The target is antibiotic biosynthesis monooxygenase from the Alteromonas/Salinimonas group.

Target sequence: MIAVIATLHCTEDNEEHLISALKTLQFHSRQEDGCQRYDLLQRKVGKQVELILSELWDDEAALEAHFNAGHFNRFTAQAEDIVENTEIRKFDVLED

Starting antibody Fv, numbered sequentially along each chain: VH: QITLKESGPTLVKPTQTLTLTCTFSGFRNEGFTGSISWIRQPPGKALEWLASISIFDIEFYNPSLKSRLTVTKDTSKNQVVLTMTNMDPVDTATYYCARPKRHSSSYWGQGTLVTVSS VL: DIQMTQSPSSLSTSVGDRVTITCRASQDDDNLLAWYQQKPGKAPKLLIYDFSYLSSGVASRFSGSGSGTDFTFTISSLQPEDVATYFCQQLAYAPRTFGQGTKLEIK

Predicted structure:
């Protein structure tokens, strides 16, 4: 299993737009084969809005299919105008 | 202020590999996390999109050229590098790196002419 | 990828004429389309974004319209300084692909 933590920052002016776009992305991503978790988290840090996607995927092939999906490409185009910076971290899940 | 600049050879022989570097500067967090596209324009001809690397570090390639292209990003150097293999005289063009649209703004390098000849 | 088909590929006309250039997307791009002007030896300049909004400082003779997959760029009265290549870009899906361009000349 592969976990992904994606952190996105925007200004307060773009908060509603980014949240709306992320909710659409979440809705479609949760319907993909191999998507076990796709959670959206928020906090404010000063004047910056921090949004986090907490994802869990069956394997690399499922994650690759996600990056090629139409709903992901749609979100990527939207994010170009409203996201100030990103950090994406990929993790192997440690088994019990 | 975000700025982009292409660097690399201006003359390449047929069959050689072209390596171009896009160096960007500006507001650190904003400028570097943005997407970068490579676009070329043969003299007197249409623009041709070559490759992009997205704000999520996902690579996209022109399907007709995909076997010849590699795009990579070096975060520590504020650089995006394009590699194009097996150059031919028809690949003679001005090569641009760009972030064509962000909000109502667009950012393009000045372009570099690459000539492919014997 | 969304393919962008632009027409005509070149156009020669007179000062004062109305100029029309079209761009067709291979699928609906939700009216998220840009138009650029590129003068010889220069990098492209953004004129219109989101199919119809003028970028800051762009003359009012430039306009954009359309919907669905069919978009139109118009110069209401051609001026000598408008000699350039014009191209569209879809903004809805990564990669944000370009039309091949239209070269505009004066007779």
């Amino acid at each position: 299993m592969i976990a992904v933590i994606a952190t996105l920052h925007c200004t307060e002016d773009n908060e509603e737009h980014l949240i709306s776009a992320l909710k659409t992305l979440q809705f479609h991503s949760r319907q993909e084969d191999g998507c076990q978790r796709y959670d959206l988290l928020q906090r404010k840090v000063g004047k910056q809005v921090e949004l986090i996607l907490s994802e869990l995927w069956d394997d690399e092939a499922a994650l690759e299919a996600h990056f090629n999906a139409g709903h992901f490409n749609r979100f990527t185009a939207q994010a170009e105008d409203i996201v100030e910076n990103t950090e994406i971290r990929k993790f192997d899940v440690l088994e019990d | 202020q975000i700025t982009l600049k292409e660097s690399g050879p201006t003359l390449v022989k047929p069959t050689q590999t072209l390596t171009l570097t896009c160096t960007f500067s500006g507001f650190r967090n904003e400028g570097f996390t943005g997407s970068i596209s490579w676009i070329r324009q043969p003299p007197g001809k249409a623009l041709e999109w070559l490759a992009s690397i997205s704000i999520f570090d996902i690579e996209f390639y022109n399907p007709s050229l995909k076997s010849r292209l590699t795009v990579t990003k070096d975060t520590s150097k504020n650089q995006v590098v394009l590699t194009m293999t097996n150059m031919d005289p028809v690949d003679t063009a001005t090569y641009y790196c760009a972030r064509p649209k962000r909000h109502s703004s667009s950012y393009w390098g000045q372009g570099t002419l690459v000539t492919v000849s014997s | 990828d969304i393919q962008m088909t632009q027409s005509p590929s070149s156009l020669s006309t007179s000062v004062g004429d109305r100029v029309t250039i079209t761009c067709r997307a291979s699928q609906d791009d939700d009216n998220l389309l840009a138009w650029y002007q590129q003068k010889p030896g220069k990098a492209p300049k953004l004129l219109i974004y989101d199919f119809s909004y003028l970028s800051s400082g762009v003359a009012s003779r430039f306009s954009g319209s359309g919907s669905g997959t069919d978009f139109t760029f118009t110069i209401s009265s051609l001026q000598p300084e408008d000699v350039a290549t014009y191209f569209c870009q879809q903004l809805a899906y990564a990669p944000r692909t370009f039309g091949q361009g239209t070269k505009l000349e004066i007779k």

All structures and binding effects described here are predicted, not measured.

## Mutant 1

Q: What do H:E30N, H:F56W and H:I58K do together? (H: and L: mark the binder's heavy and light chains; unprefixed residues are the target's.) H:Glu30 has no stable target contact, H:Phe56 nestles among Leu8, Phe72, Phe75, Thr76, Ala79, Thr86 and Ile88, and H:Ile58 lies against Phe67 and Phe72.

A: Predicted affinity falls sharply from the starting design. H:Trp56 loses Ala79 but hydrogen-bonds to Thr76, while H:Lys58 trades its packing for hydrogen bonds to Asn68 and the Phe67 backbone. Polar bonds may compensate poorly for lost hydrophobic contact, though no change is tested alone.

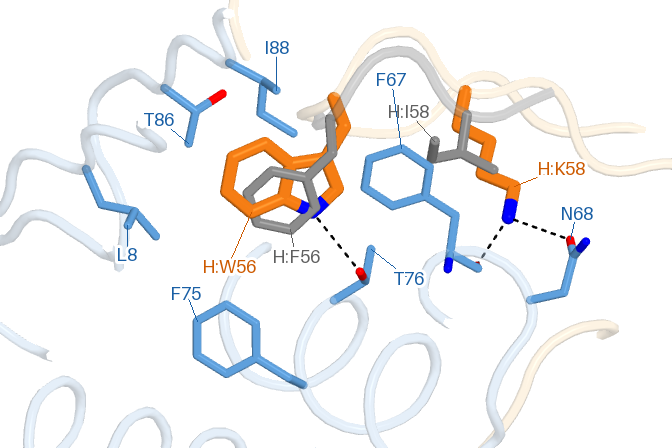
H:F56W and H:I58K near Leu8, Phe67, Asn68 and Thr76, with old side chains gray, new ones orange and target residues blue. Throughout, dashed lines are the polar contacts of just the one model drawn; some don't hold up in repeat predictions, and the text doesn't count them.

## Mutant 2

Q: H:Ile58 touches Phe67 and Phe72, L:Asp30 forms a salt bridge with Arg74, and L:Tyr93 covers Gly70, Asn73 and Arg74. What follows from H:I58P, L:D30T and L:Y93N?

A: The set is predicted to be very harmful. No reliable pose emerges, so the new contacts are unknown. Removing a charge pair and shrinking two packing side chains could each contribute.

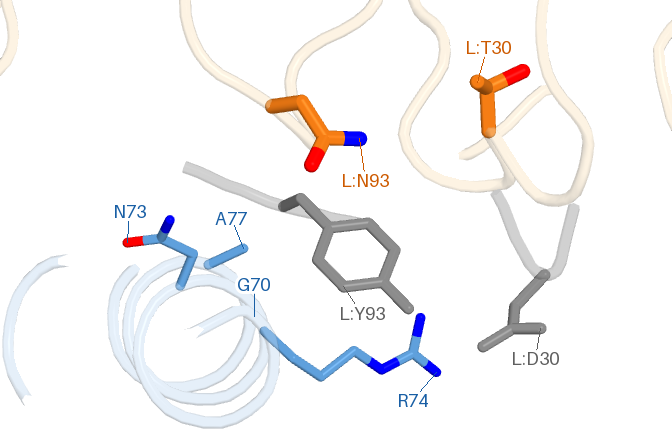
L:Y93N and L:D30T, overlaid on the earlier pose beside Gly70, Asn73 and Arg74.

## Mutant 3

Q: How do H:N29Y, H:I55P and L:R96L fare? H:Asn29 makes no lasting contact. H:Ile55 touches Ala79 and hydrogen-bonds through its backbone to Thr86. L:Arg96 bonds to the Ala77 backbone, touches Glu80 and pairs with Asp81.

A: Predicted affinity decreases greatly, and the binder cannot be placed with confidence. Proline lacks an amide hydrogen and restricts the backbone, so it may disrupt the link to Thr86, but the other changes could also matter.

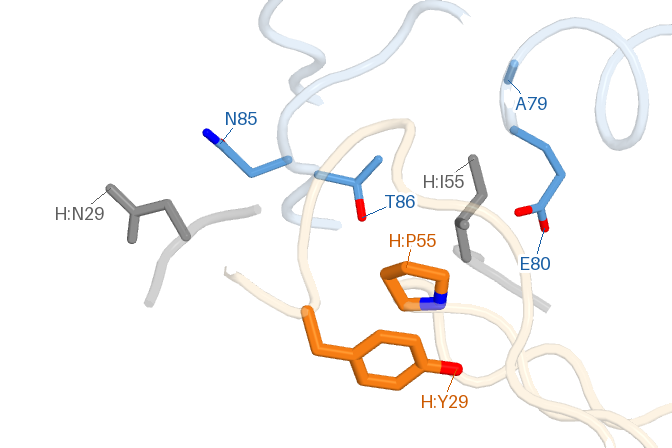
H:I55P and H:N29Y, overlaid on the earlier pose near Ala79, Asn85 and Thr86.

## Mutant 4

Q: What does H:I55H do alone, replacing the CDR-H2 isoleucine that meets Ala79 and Thr86?

A: Predicted affinity falls steeply, leaving no dependable pose. The site probably suits an aliphatic side chain better than a flat, polar ring.

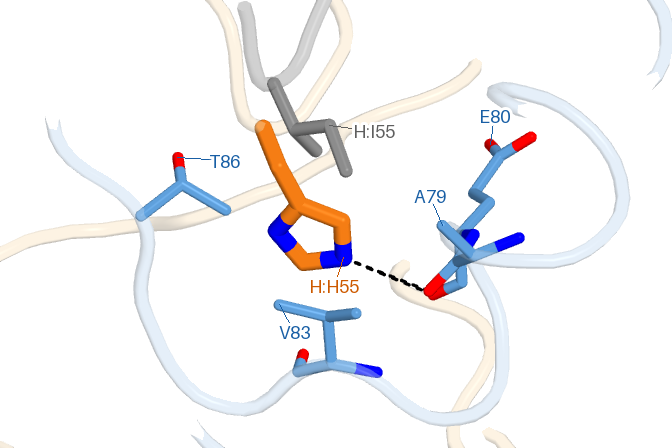
H:I55H with Ala79, Glu80, Val83 and Thr86.

## Mutant 5

Q: L:Asp29, in CDR-L1, has no consistent target partner. What is the effect of L:D29G?

A: It is predicted to be harmless but brings no gain, so the starting design remains the running best. Glycine has no steady partner either. The pose shifts, and gains such as H:Phe32 against Val83 may offset losses such as H:Thr33 against Asn85.

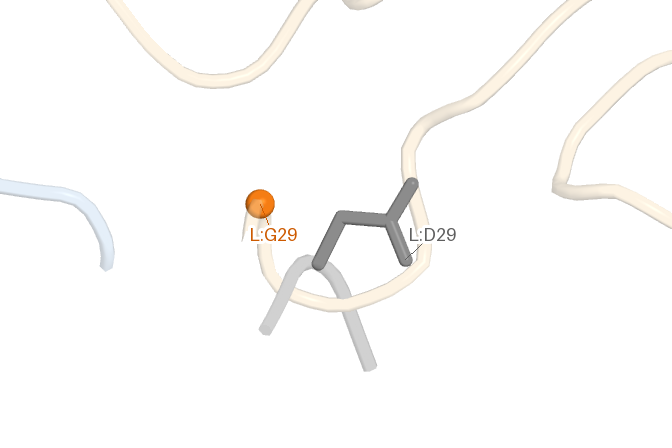
L:D29G, with the old binder overlaid on the new pose and no target residue near enough to draw.

## Mutant 6

Q: H:Asn29 lacks a stable contact, H:Phe56 fills the pocket around Leu8 and Phe75, and L:Leu32 grazes Arg74. What happens with H:N29D, H:F56L and L:L32F?

A: Predicted affinity decreases. In a shifted pose, L:Phe32 lies against Asn73, Arg74 and Ala77, but H:Leu56 reaches only Phe72 and Thr86. An underfilled pocket plausibly outweighs the light chain's gains.

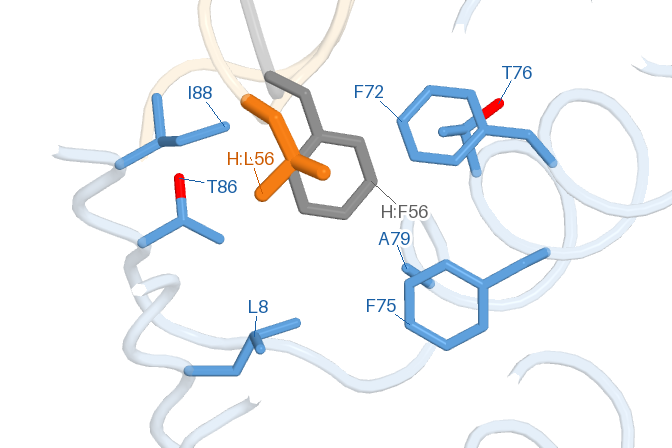
H:F56L among Leu8, Phe72, Phe75, Thr86 and Ile88.

## Mutant 7

Q: What comes of H:I55M, H:I58F and H:R102N? H:Ile55 meets Ala79 and Thr86, H:Ile58 meets Phe67 and Phe72, and H:Arg102 only brushes Glu80 and Asp81.

A: This combination is predicted to be very harmful and yields no trustworthy pose. Both CDR-H2 replacements remain hydrophobic, so shape may matter as well as greasiness, although the lost arginine clouds that reading.

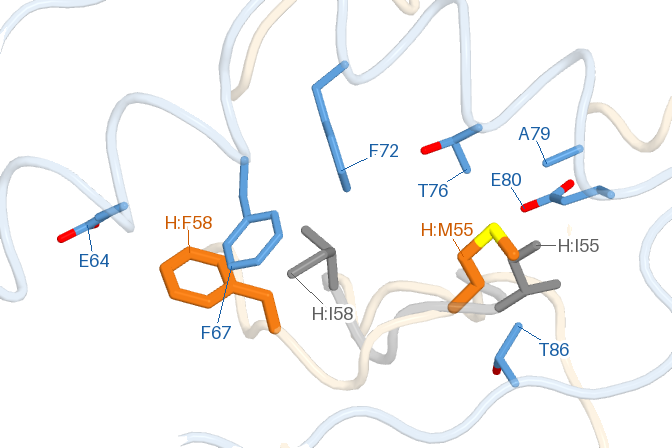
H:I55M and H:I58F with Phe67, Phe72, Ala79 and Thr86.

## Mutant 8

Q: L:Ala94, in CDR-L3, touches Asn73 and Thr76 and shares a backbone-to-backbone hydrogen bond with Asn73. How does L:A94R fare?

A: Predicted affinity falls. Arginine still touches and hydrogen-bonds to Asn73, but the backbone pairing and Thr76 contact disappear, and H:Ile55 and H:Phe56 both lose Ala79. The long side chain may prevent the close approach that alanine allows.

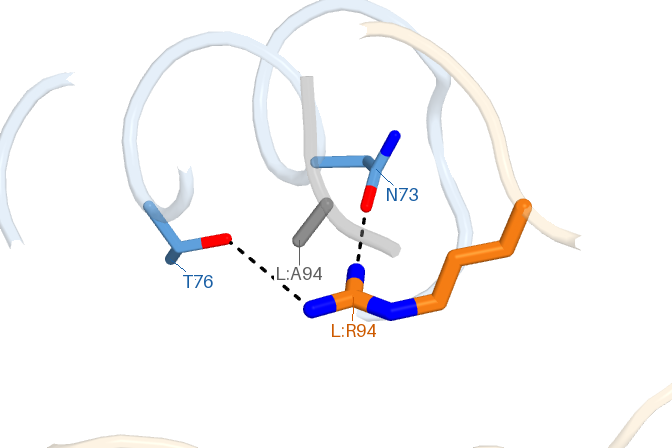
L:A94R beside Asn73 and Thr76, with the old binder overlaid on the new pose.

## Mutant 9

Q: L:Tyr93 rests on Gly70, Asn73 and Arg74. What does L:Y93P do?

A: The change is predicted to be harmful. Proline retains only Gly70, the pose moves, and L:Ala94 loses its backbone bond to Asn73. In this setting, the small ring apparently cannot replace tyrosine's broad cover of the helix.

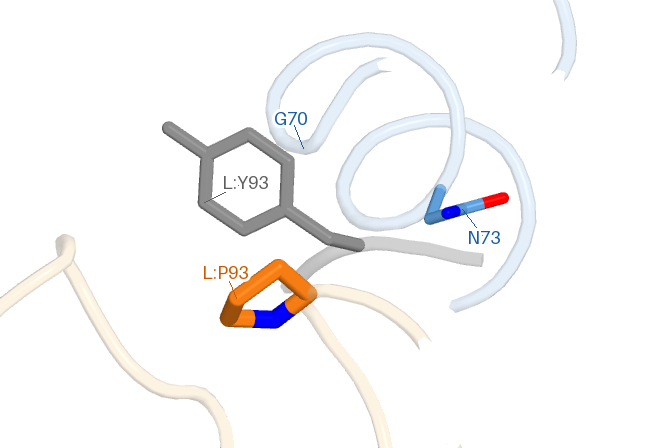
L:Y93P beside Gly70 and Asn73, with the old binder overlaid on the new pose.

## Mutant 10

Q: L:Arg96, in CDR-L3, hydrogen-bonds to the Ala77 backbone, touches Glu80 and forms a salt bridge with Asp81. What is the effect of L:R96F?

A: Predicted affinity rises, and this becomes the running best. Phenylalanine gives up those contacts and leans on Asn73. The binder resettles, adding backbone hydrogen bonds from L:Asp30 to Arg74 and from L:Ala92 to Asn73, plus packing between L:Leu32 and Arg74. A closer light-chain fit may be worth more than the salt bridge, whose charges are costly to strip of water.

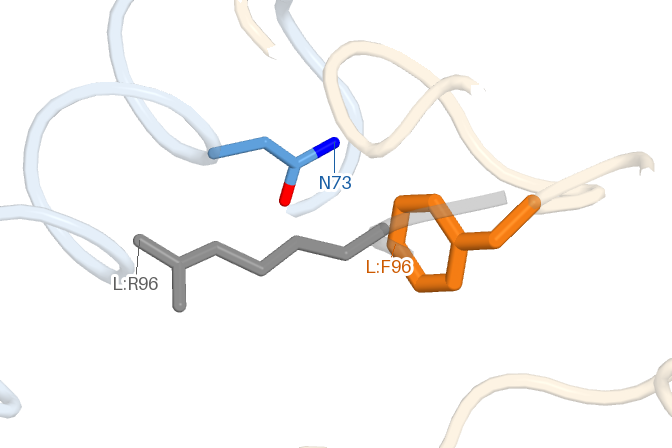
L:R96F beside Asn73, with the old binder overlaid on the new pose.

## Mutant 11

Q: With L:R96F carried forward, H:Phe56 contacts Leu8, Phe72, Phe75, Thr76, Thr86 and Ile88. What does H:F56Y do?

A: Predicted affinity decreases. Tyrosine gains a hydrogen bond to Thr76 but loses Leu8. Burying a hydroxyl in this mostly nonpolar pocket probably costs more than the bond returns.

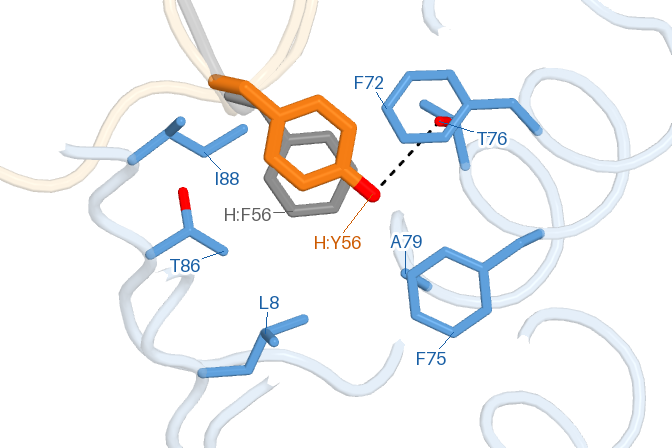
H:F56Y among Leu8, Phe72, Phe75, Thr76 and Ile88.

## Mutant 12

Q: H:Ile55 now meets Ala79, Glu80 and Thr86, H:Ile58 touches Phe67 and Phe72, and L:Leu91 skims Asn73. How do H:I55H, H:I58Y and L:L91N fare?

A: Predicted affinity falls far below the running best, with no reliable pose to inspect. H:I55H was strongly unfavorable alone and may suffice to explain this.

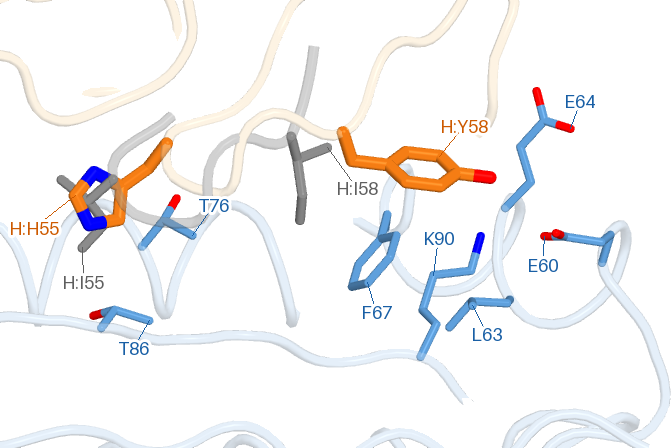
H:I58Y and H:I55H with Leu63, Glu64, Phe67, Thr76 and Thr86.

## Mutant 13

Q: In CDR-H3, H:Pro100 grazes Glu80 and H:Lys101 pairs with Asp81, while L:Tyr93 now rests on Ala69 and Gly70. What follows from H:P100I, H:K101H and L:Y93P?

A: Predicted affinity increases greatly, and all three changes join L:R96F in the running best. H:Ile100 has no stable contact, H:His101 only brushes Ala77 and Glu80, and L:Pro93 keeps Ala69 and Gly70. The gains lie elsewhere: H:Arg102 takes over the Asp81 salt bridge, H:Arg28 bonds to the Val83 backbone, and H:Phe32 settles against Val83.

Removing H:Pro100 may let the loop rearrange, though no single change can take the credit. Unlike in mutant 9, L:Pro93 preserves tyrosine's contacts, which may explain why it is tolerated here.

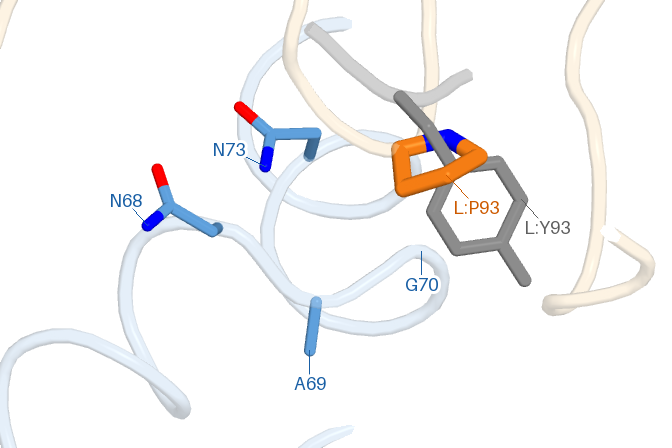
L:Y93P with Asn68, Ala69, Gly70 and Asn73.

## Mutant 14

Q: What do H:T33K, H:I55L and L:A92F do? H:Thr33 now has no steady partner, H:Ile55 touches Thr76, Ala79 and Glu80 and bonds to Thr86, and L:Ala92 meets Gly70 and Asn73.

A: They are predicted to be very harmful. H:Lys33 scarcely reaches Glu80 and Val83, L:Phe92 adds Ala69, and H:Leu55 loses Thr76 and the Thr86 bond. H:Arg28 and H:Phe32 also release Val83. Leucine's different branching or lysine's bulk may unseat the heavy chain from this edge.

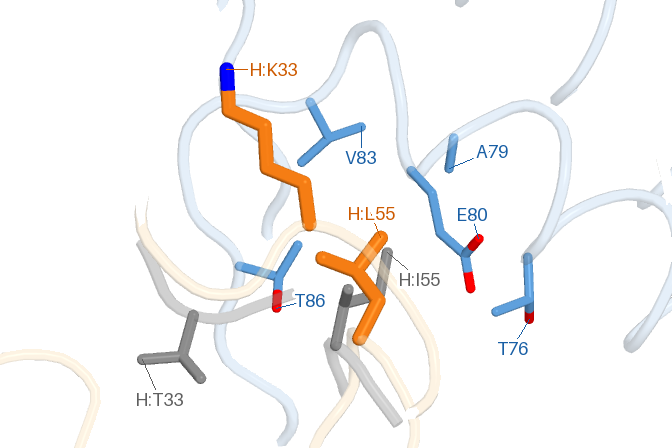
H:I55L and H:T33K with Thr76, Ala79, Glu80, Val83 and Thr86.

## Mutant 15

Q: H:Arg102 forms a salt bridge with Asp81. What happens with H:R102K?

A: Predicted affinity is essentially unchanged, and the running best keeps arginine. Lysine makes the same salt bridge, suggesting that positive charge matters more here than the group carrying it.

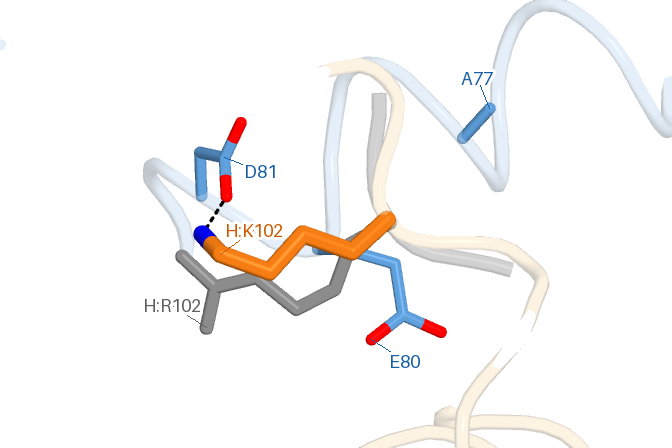
H:R102K with Ala77, Glu80 and Asp81.

## Mutant 16

Q: H:Ile55 contacts Thr76, Ala79, Glu80 and Thr86, H:Ile58 touches Phe67 and Phe72, and H:Phe60 leans on Phe67. How do H:I55H, H:I58P and H:F60Y fare?

A: Predicted affinity decreases sharply, and the pose is too uncertain to read. H:His55 is again a likely cause, and proline may further distort CDR-H2. The effect of H:F60Y cannot be separated.

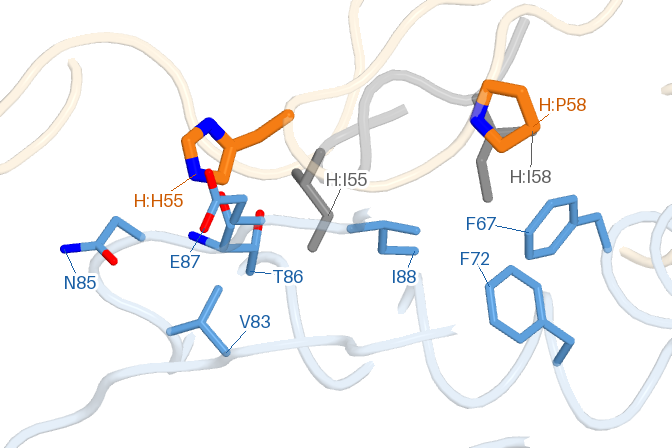
H:I55H and H:I58P, overlaid on the earlier pose near Phe67, Phe72 and Thr86.

## Mutant 17

Q: H:Phe32 spans Val83, Glu84 and Asn85, L:Leu32 touches Arg74, and L:Ala94 now sits against Asn68, bonded backbone to backbone. What comes of H:F32S, L:L32N and L:A94P?

A: The trio is predicted to be very harmful. H:Ser32 bonds to the Val83 backbone but packs only against Glu84, and L:Asn32 hardly reaches Arg74. L:Pro94 touches Asn68 and Asn73 without the backbone bond, while L:Asp29 and L:Asp30 lose Gly70. Losses on both chains probably add up.

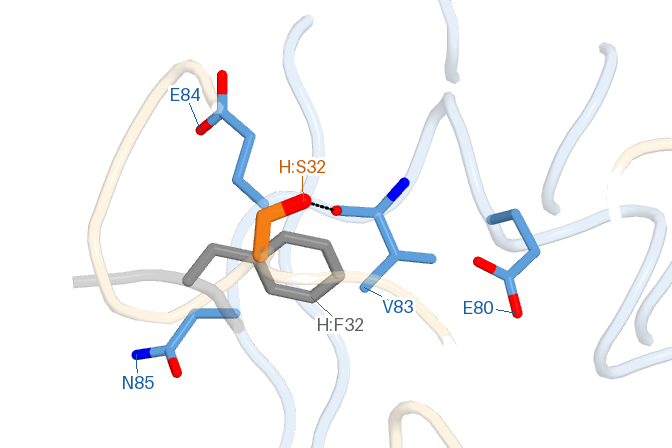
H:F32S with Glu80, Val83, Glu84 and Asn85.

## What this target wants

The best design overall is mutant 13, carrying H:P100I, H:K101H, L:Y93P and L:R96F. Its predicted affinity is far above that of the start, and its interface is modelled with confidence.

Final sequence: VH: QITLKESGPTLVKPTQTLTLTCTFSGFRNEGFTGSISWIRQPPGKALEWLASISIFDIEFYNPSLKSRLTVTKDTSKNQVVLTMTNMDPVDTATYYCARIHRHSSSYWGQGTLVTVSS VL: DIQMTQSPSSLSTSVGDRVTITCRASQDDDNLLAWYQQKPGKAPKLLIYDFSYLSSGVASRFSGSGSGTDFTFTISSLQPEDVATYFCQQLAPAPFTFGQGTKLEIK

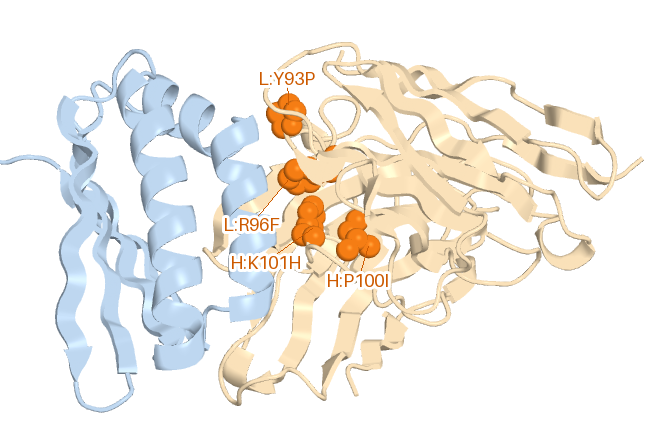
The whole final complex, with the target pale blue, the binder pale orange and side chains that differ from the start as orange spheres.

The predictions favor a hydrophobic core from CDR-H2: H:Phe56 in the pocket lined by Leu8, Phe72, Phe75 and Ile88, H:Ile55 against Ala79 with its backbone bonded to Thr86, and H:Ile58 and H:Phe60 on Phe67. Beside it, H:Phe32 lays an aromatic ring across Val83 to Asn85.

Around that core, they favor complementary charges: H:Arg99 for Glu80, arginine or lysine at H:102 for Asp81, and L:Asp30 and L:Asp50 for Arg74. In CDR-L3 they prefer phenylalanine to arginine at L:96, even at the cost of a salt bridge, and a small residue capable of backbone pairing at L:94.

They argue against histidine at H:55, tyrosine at H:56 and arginine at L:94. Every other replacement at H:55, H:56 or H:58 also accompanies lower predicted affinity, though only in combination with other changes. Proline at L:93 depends on context: it is unfavorable alone in the starting design, yet part of the best one.